The target was a bacterial 5'-deoxynucleotidase.

Target sequence: MPRDALPAMPCSPASASPAAGRNGESPVPSRPSGSPSAHPFGGAAADASPNTSPDTSPDMAPTPGMPPDAAARLLGFLRRAERLKDTTRCAWTTQGRHESTAEHSWRLCLLAMLVRPEYPDLDFERVLRMCVVHDLGEALNGDIPAVEQSPGHGKADDERRDLLTLLGDLSGPARDDIVALWDEYDAASTPEARLVKGLDKLETLLQHTQGANPAGFDYRFNLGYGRAQTDADPLLAALRALVDVDTARLARQRQGGDGAE

Starting minibinder sequence: SPSPALRRLRRMLIVAAGFLLTGDTERARKVVEEILNNPELMEEVRRHPKAGRLFAFLVDAVEAGGLDEEDREELEEILEEFLRS

All structures and outcomes here were computed by structure prediction, and none was measured in an assay.

The first round substituted Ile14Val and Leu21Lys in the binder. Predicted affinity decreased sharply relative to the starting design, which remained the baseline. In its first helix, Ile14 had rested against the target's Ala238 and Leu242, and Leu21 against Val245. The variant could not be placed reliably on the target. Shortening one nonpolar side chain and charging another may have weakened this hydrophobic patch, though the two effects could not be separated.

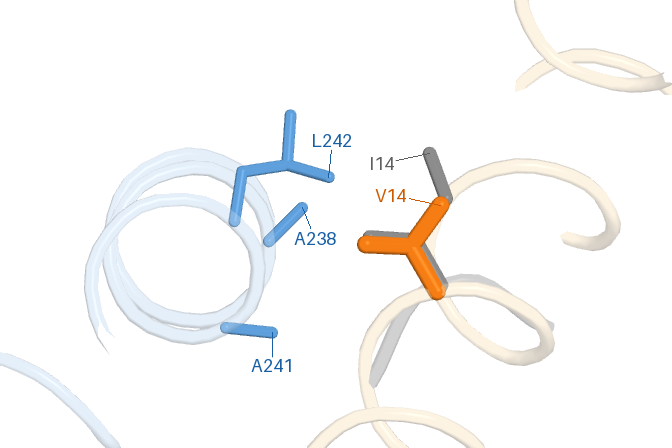
Ile14Val near Ala238, Ala241 and Leu242, overlaid on the earlier pose, with the old side chain gray, the new one orange and target residues blue. Only one of the repeated predictions is pictured each time, with dashes for its possible hydrogen bonds; only those that persist from model to model count as bonds in the text.

For Arg11Tyr with Met12Lys, predicted binding was much higher. Binder Arg11 had formed a salt bridge with the target's Glu118 while lying against Pro234, Leu235 and Ala238. Tyrosine gave up the bridge and kept the nonpolar contacts, which an aromatic ring plausibly suited better. Position 12 made no consistent contact either way, and the binder's Glu76 lost its contact with target Val245. Neither substitution was isolated, and both entered the baseline.

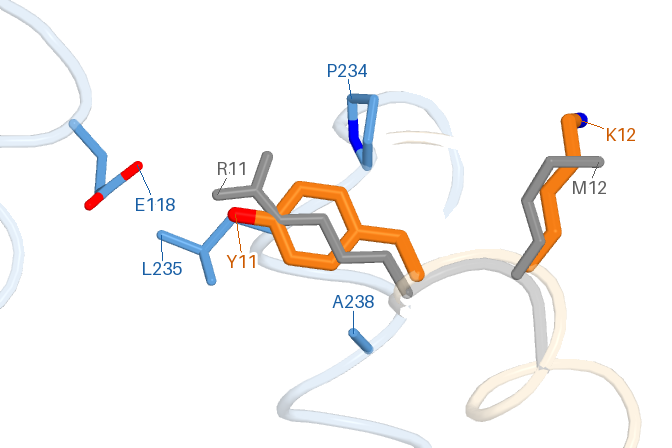
Arg11Tyr and Met12Lys, with target Glu118, Pro234, Leu235 and Ala238.

I judged Arg72Lys with Leu79Val, both in the binder's fifth helix, a heavy loser for predicted binding. Arg72 had lain against the target's Arg252 despite their like charges, and Leu79 had only grazed Leu242. No dependable complex emerged. Arginines can stack their flat guanidinium groups, which lysine cannot imitate, but valine's poorer fit to a helix could also have been responsible.

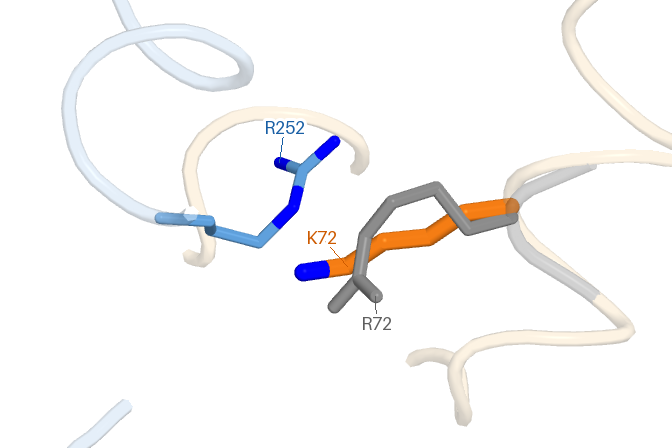
Arg72Lys near target Arg252, overlaid on the earlier pose.

The Arg7His and Val15Tyr variant's predicted affinity sank far below the baseline. Binder Arg7 had made a salt bridge with target Glu118, and Val15 had sat against Ala237 and Ala238. The variant's placement was uncertain. Histidine, shorter and mostly neutral, would be a poor partner for the glutamate, while tyrosine may have been too bulky where the helices came close.

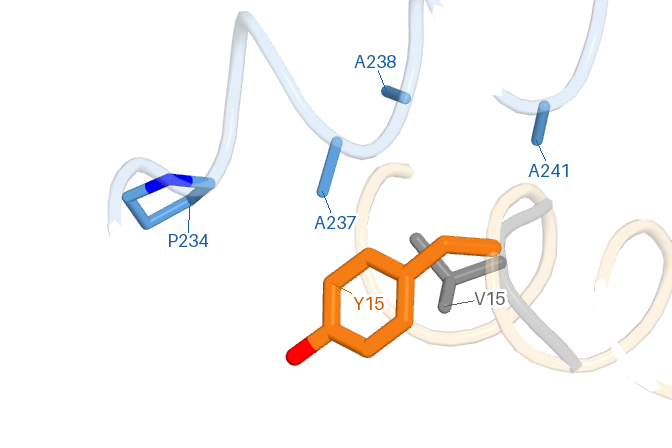
Val15Tyr, with target Pro234, Ala237, Ala238 and Ala241.

Val15Pro with Glu76Gln was likely a major setback for binding, and the model settled on no trustworthy arrangement. Proline in the middle of the first helix would remove a backbone hydrogen bond just where valine had met the target's Ala237 and Ala238. Glutamine removed the charge with which binder Glu76 had paired with target Arg249. Either could have accounted for the loss.

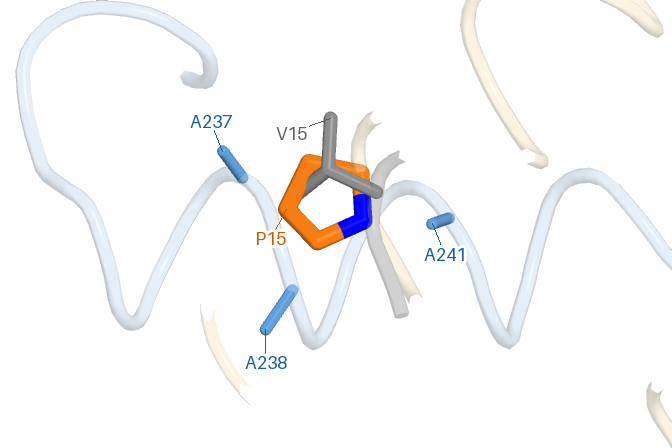
Val15Pro, with target Ala237, Ala238 and Ala241.

Following Tyr11Glu alone, modelled affinity decreased steeply against the baseline. Glutamate still reached the target's Pro234 and Ala238 but lost Leu235. It also brought a negative charge to a nonpolar patch beside target Glu118, so reduced coverage and charge repulsion were both reasonable explanations. Tyr11 stayed.

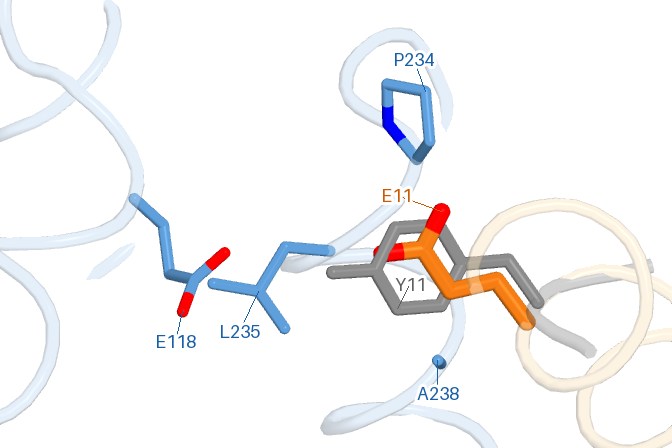
Tyr11Glu, with target Glu118, Pro234, Leu235 and Ala238.

For Arg7Lys, computed binding was higher, and the substitution was carried forward. Lysine formed the same salt bridge with the target's Glu118 that arginine had. The contacts therefore did not explain the gain, although they showed that either basic side chain could reach the glutamate.

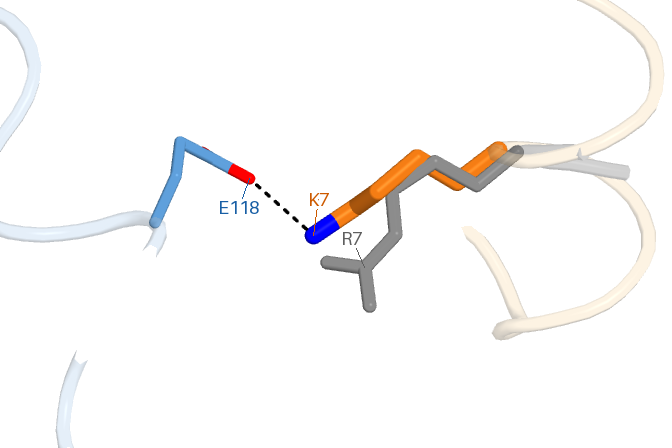
Arg7Lys, with target Glu118.

I rated Lys7Tyr with Ile14Tyr a loser for predicted binding, by a wide margin. The variant had no convincing position on the target. One tyrosine removed the positive charge facing target Glu118, and the other put a large ring where isoleucine had fitted against Ala238 and Leu242. This round alone could not distinguish a lost salt bridge from crowding.

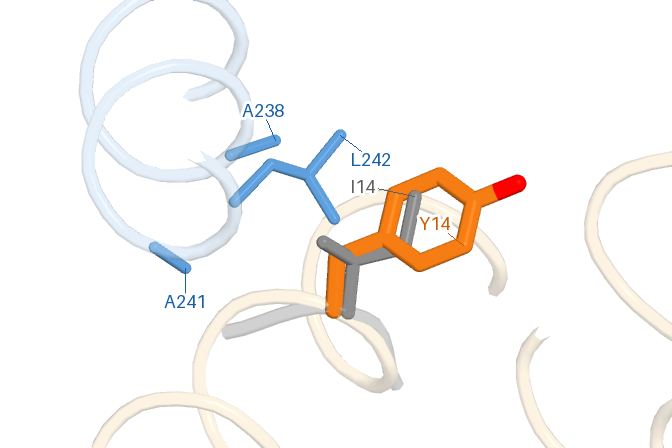
Ile14Tyr near target Ala238, Ala241 and Leu242, overlaid on the earlier pose.

The Glu70Arg variant's predicted affinity stayed about level with the baseline. Neither side chain at this position in the binder's fifth helix made lasting contact with the target, which probably explained why a full charge reversal mattered so little. The substitution was not kept.

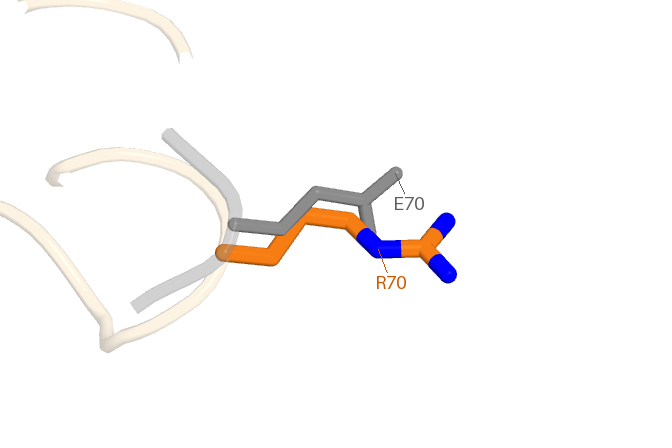
Glu70Arg, with no target residue close enough to be drawn.

Lys7Tyr on its own was likely a severe setback for binding. An uncharged ring replaced the lysine that had paired with target Glu118, and the complex could no longer be modelled with confidence. This substitution was thus enough to produce a loss like that of the double tyrosine variant, leaving the effect of Ile14Tyr unknown. I inferred that binder position 7 needed a positive charge.

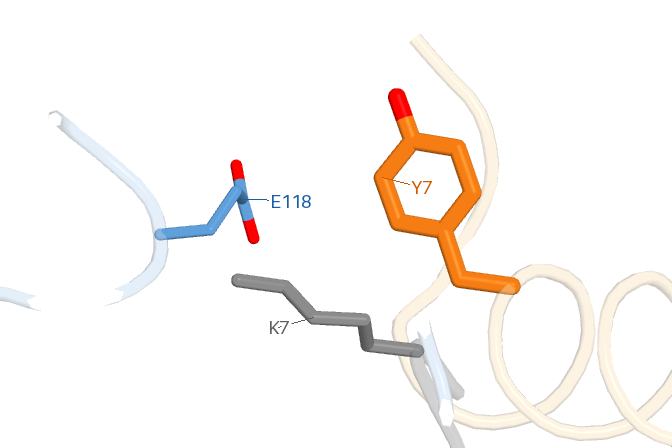
Lys7Tyr, with target Glu118.

With Leu21Ile, predicted affinity decreased greatly from the baseline. Leucine had sat firmly against the target's Val245, whereas isoleucine only brushed Asp244, Val245 and Ala248. The binder's Glu76 regained contact with Val245, without rescuing the result. Since the two isomers are similarly hydrophobic, shape was the likely cause: isoleucine branches next to the backbone, and leucine one carbon farther out.

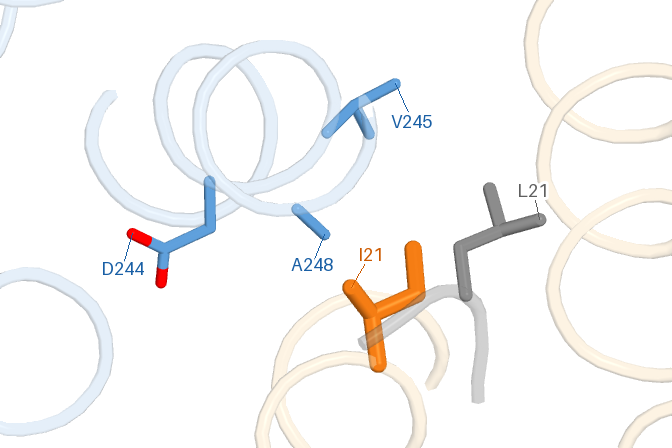
Leu21Ile, with target Asp244, Val245 and Ala248.

For Leu21Val with Leu79Phe, modelled binding was much lower. Binder Val21 still met target Val245, and Phe79 made fuller contact with Leu242 than leucine had, so the contacts offered no clear explanation. Valine shares isoleucine's early branching, which fitted a preference for leucine at position 21, but the phenylalanine could also have contributed.

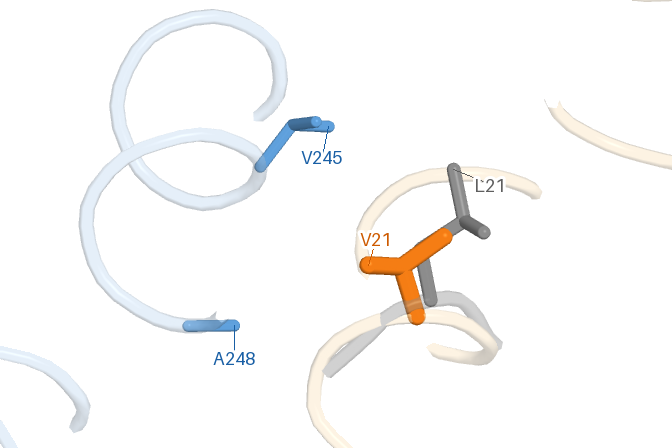
Leu21Val, with target Val245 and Ala248.

I counted Ile14Leu with Phe19Ile a substantial loser for predicted binding. The binder shifted on the target. Leu14 touched Ala238 and Ala241 where isoleucine had touched Ala238 and Leu242, and the binder's Val15 lost Ala238. Position 19 only skimmed target Arg227 and Asp231 with either side chain. The rearrangement suggested that isoleucine's shape helped seat the helix, although Phe19Ile could not be excluded as a cause.

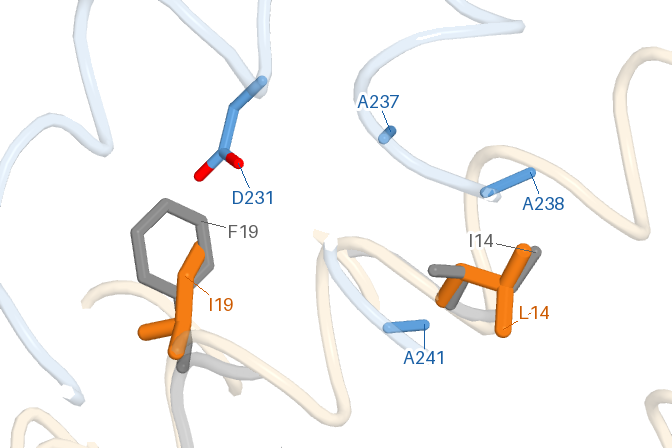
Ile14Leu and Phe19Ile, with target Asp231, Ala237, Ala238 and Ala241, and the old binder overlaid on the new pose.

The Tyr11Trp and Glu69Asp variant's computed affinity fell well below the baseline, and its binding mode was unresolved. In the baseline model, binder Tyr11 had hydrogen-bonded to target Glu118 as well as covering Pro234, Leu235 and Ala238. Tryptophan lacks that hydroxyl and may have been too large for the site. Glu69 had no regular target contact, making position 11 the stronger suspect, though this was not tested separately.

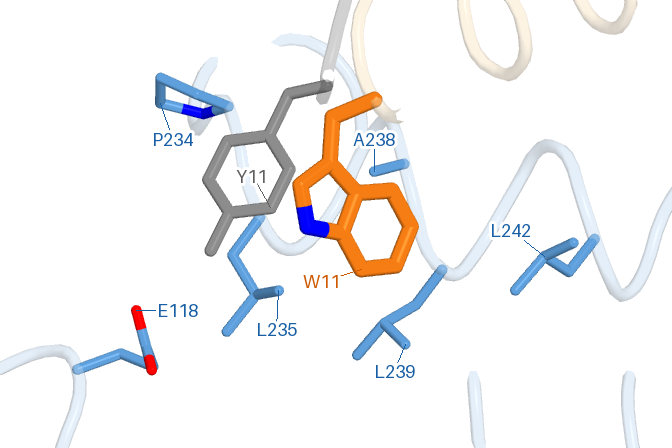
Tyr11Trp, with target Glu118, Pro234, Leu235, Ala238, Leu239 and Leu242.

Arg8Leu with Thr25Pro was likely an improvement in binding, and both joined the baseline. Binder Arg8 had made no persistent contact, whereas leucine settled against the target's Pro234, extending the nonpolar surface beside Tyr11. Position 25 stayed clear of the target, but proline near the start of the second helix may have steadied the fold. The new contact was the more visible explanation, yet the credit belonged to the pair.

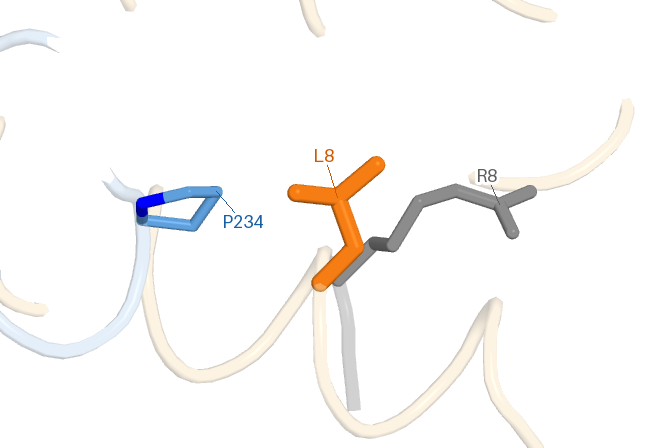
Arg8Leu, with target Pro234.

After Leu8Phe and Phe19Met, expected affinity decreased relative to the new baseline. Phe8 kept the contact with target Pro234, but Met19 lost the one that Phe19 now made with Arg227. Elsewhere, the binder's Lys7 lay closer against Glu118, Tyr11 hydrogen-bonded to that glutamate, and Arg27 gained a salt bridge with target Asp231. These additions did not prevent the decline. Losing an aromatic ring against arginine was a plausible cause, as was extra bulk at position 8.

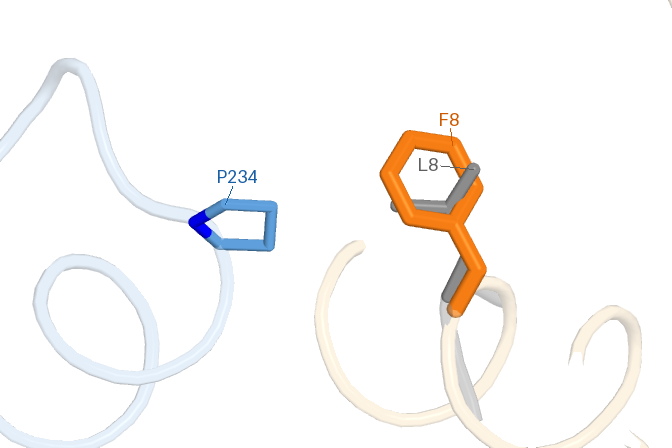
Leu8Phe, with target Pro234.

For Tyr11Arg with Asp60Lys, predicted binding was far lower. Arginine restored the original salt bridge with target Glu118 and still met Pro234, Leu235 and Ala238, while binder Phe19 lost Arg227. Position 60, in the fourth helix, had no stable target contact before or after. Because Lys12 was still present, the result supported tyrosine as the source of the earlier gain, although an indirect effect of Asp60Lys remained possible.

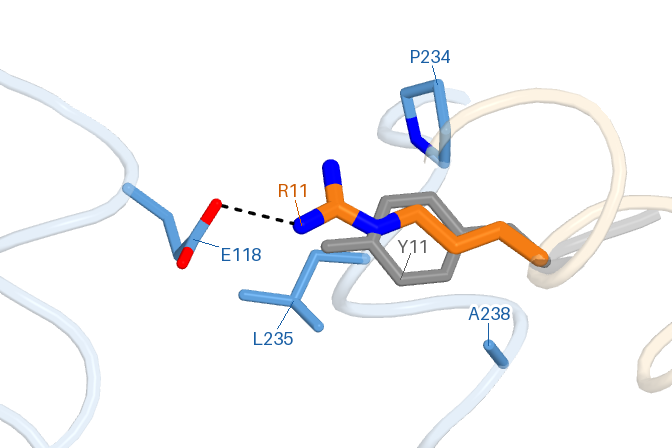
Tyr11Arg, with target Glu118, Pro234, Leu235 and Ala238.

The best design overall carried Arg7Lys, Arg8Leu, Arg11Tyr, Met12Lys and Thr25Pro. Its interface was modelled confidently, and its predicted binding was far better than that of the starting design.

Final sequence: SPSPALKLLRYKLIVAAGFLLTGDPERARKVVEEILNNPELMEEVRRHPKAGRLFAFLVDAVEAGGLDEEDREELEEILEEFLRS

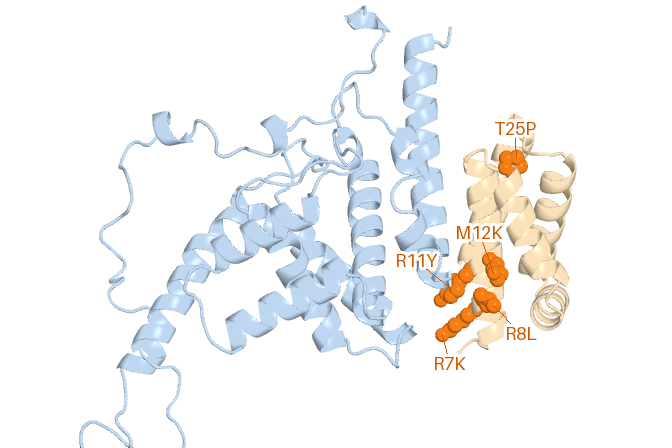
The final complex, with the target pale blue, the binder pale orange and side chains that differ from the start as orange spheres.

The predictions favored a binder whose first helix laid closely fitting, mostly nonpolar side chains along the target's helical surface from Pro234 to Val245. The best-supported choices were lysine at binder position 7 for the salt bridge with Glu118, tyrosine at 11 over Pro234, Leu235 and Ala238, and leucine at 21 against Val245. Paired substitutions gave less direct support for Leu8 on Pro234, Ile14 on Ala238 and Leu242, a compact Val15 on Ala237 and Ala238, and an aromatic Phe19 beside Arg227. The binder's Thr22, never varied, met target Leu223, Asp244 and Ala248, while its fifth helix contributed Arg72 against Arg252 and an acidic Glu76 paired with Arg249.

The predictions disfavored losing the positive charge at binder position 7, placing an acid at 11, or branching next to the backbone at 21. More tentatively, they argued against arginine or tryptophan at 11, reshaping Ile14, and a bulky ring or proline at 15. Even swaps between similar hydrophobic residues could be costly, and an added salt bridge did not guarantee better predicted binding.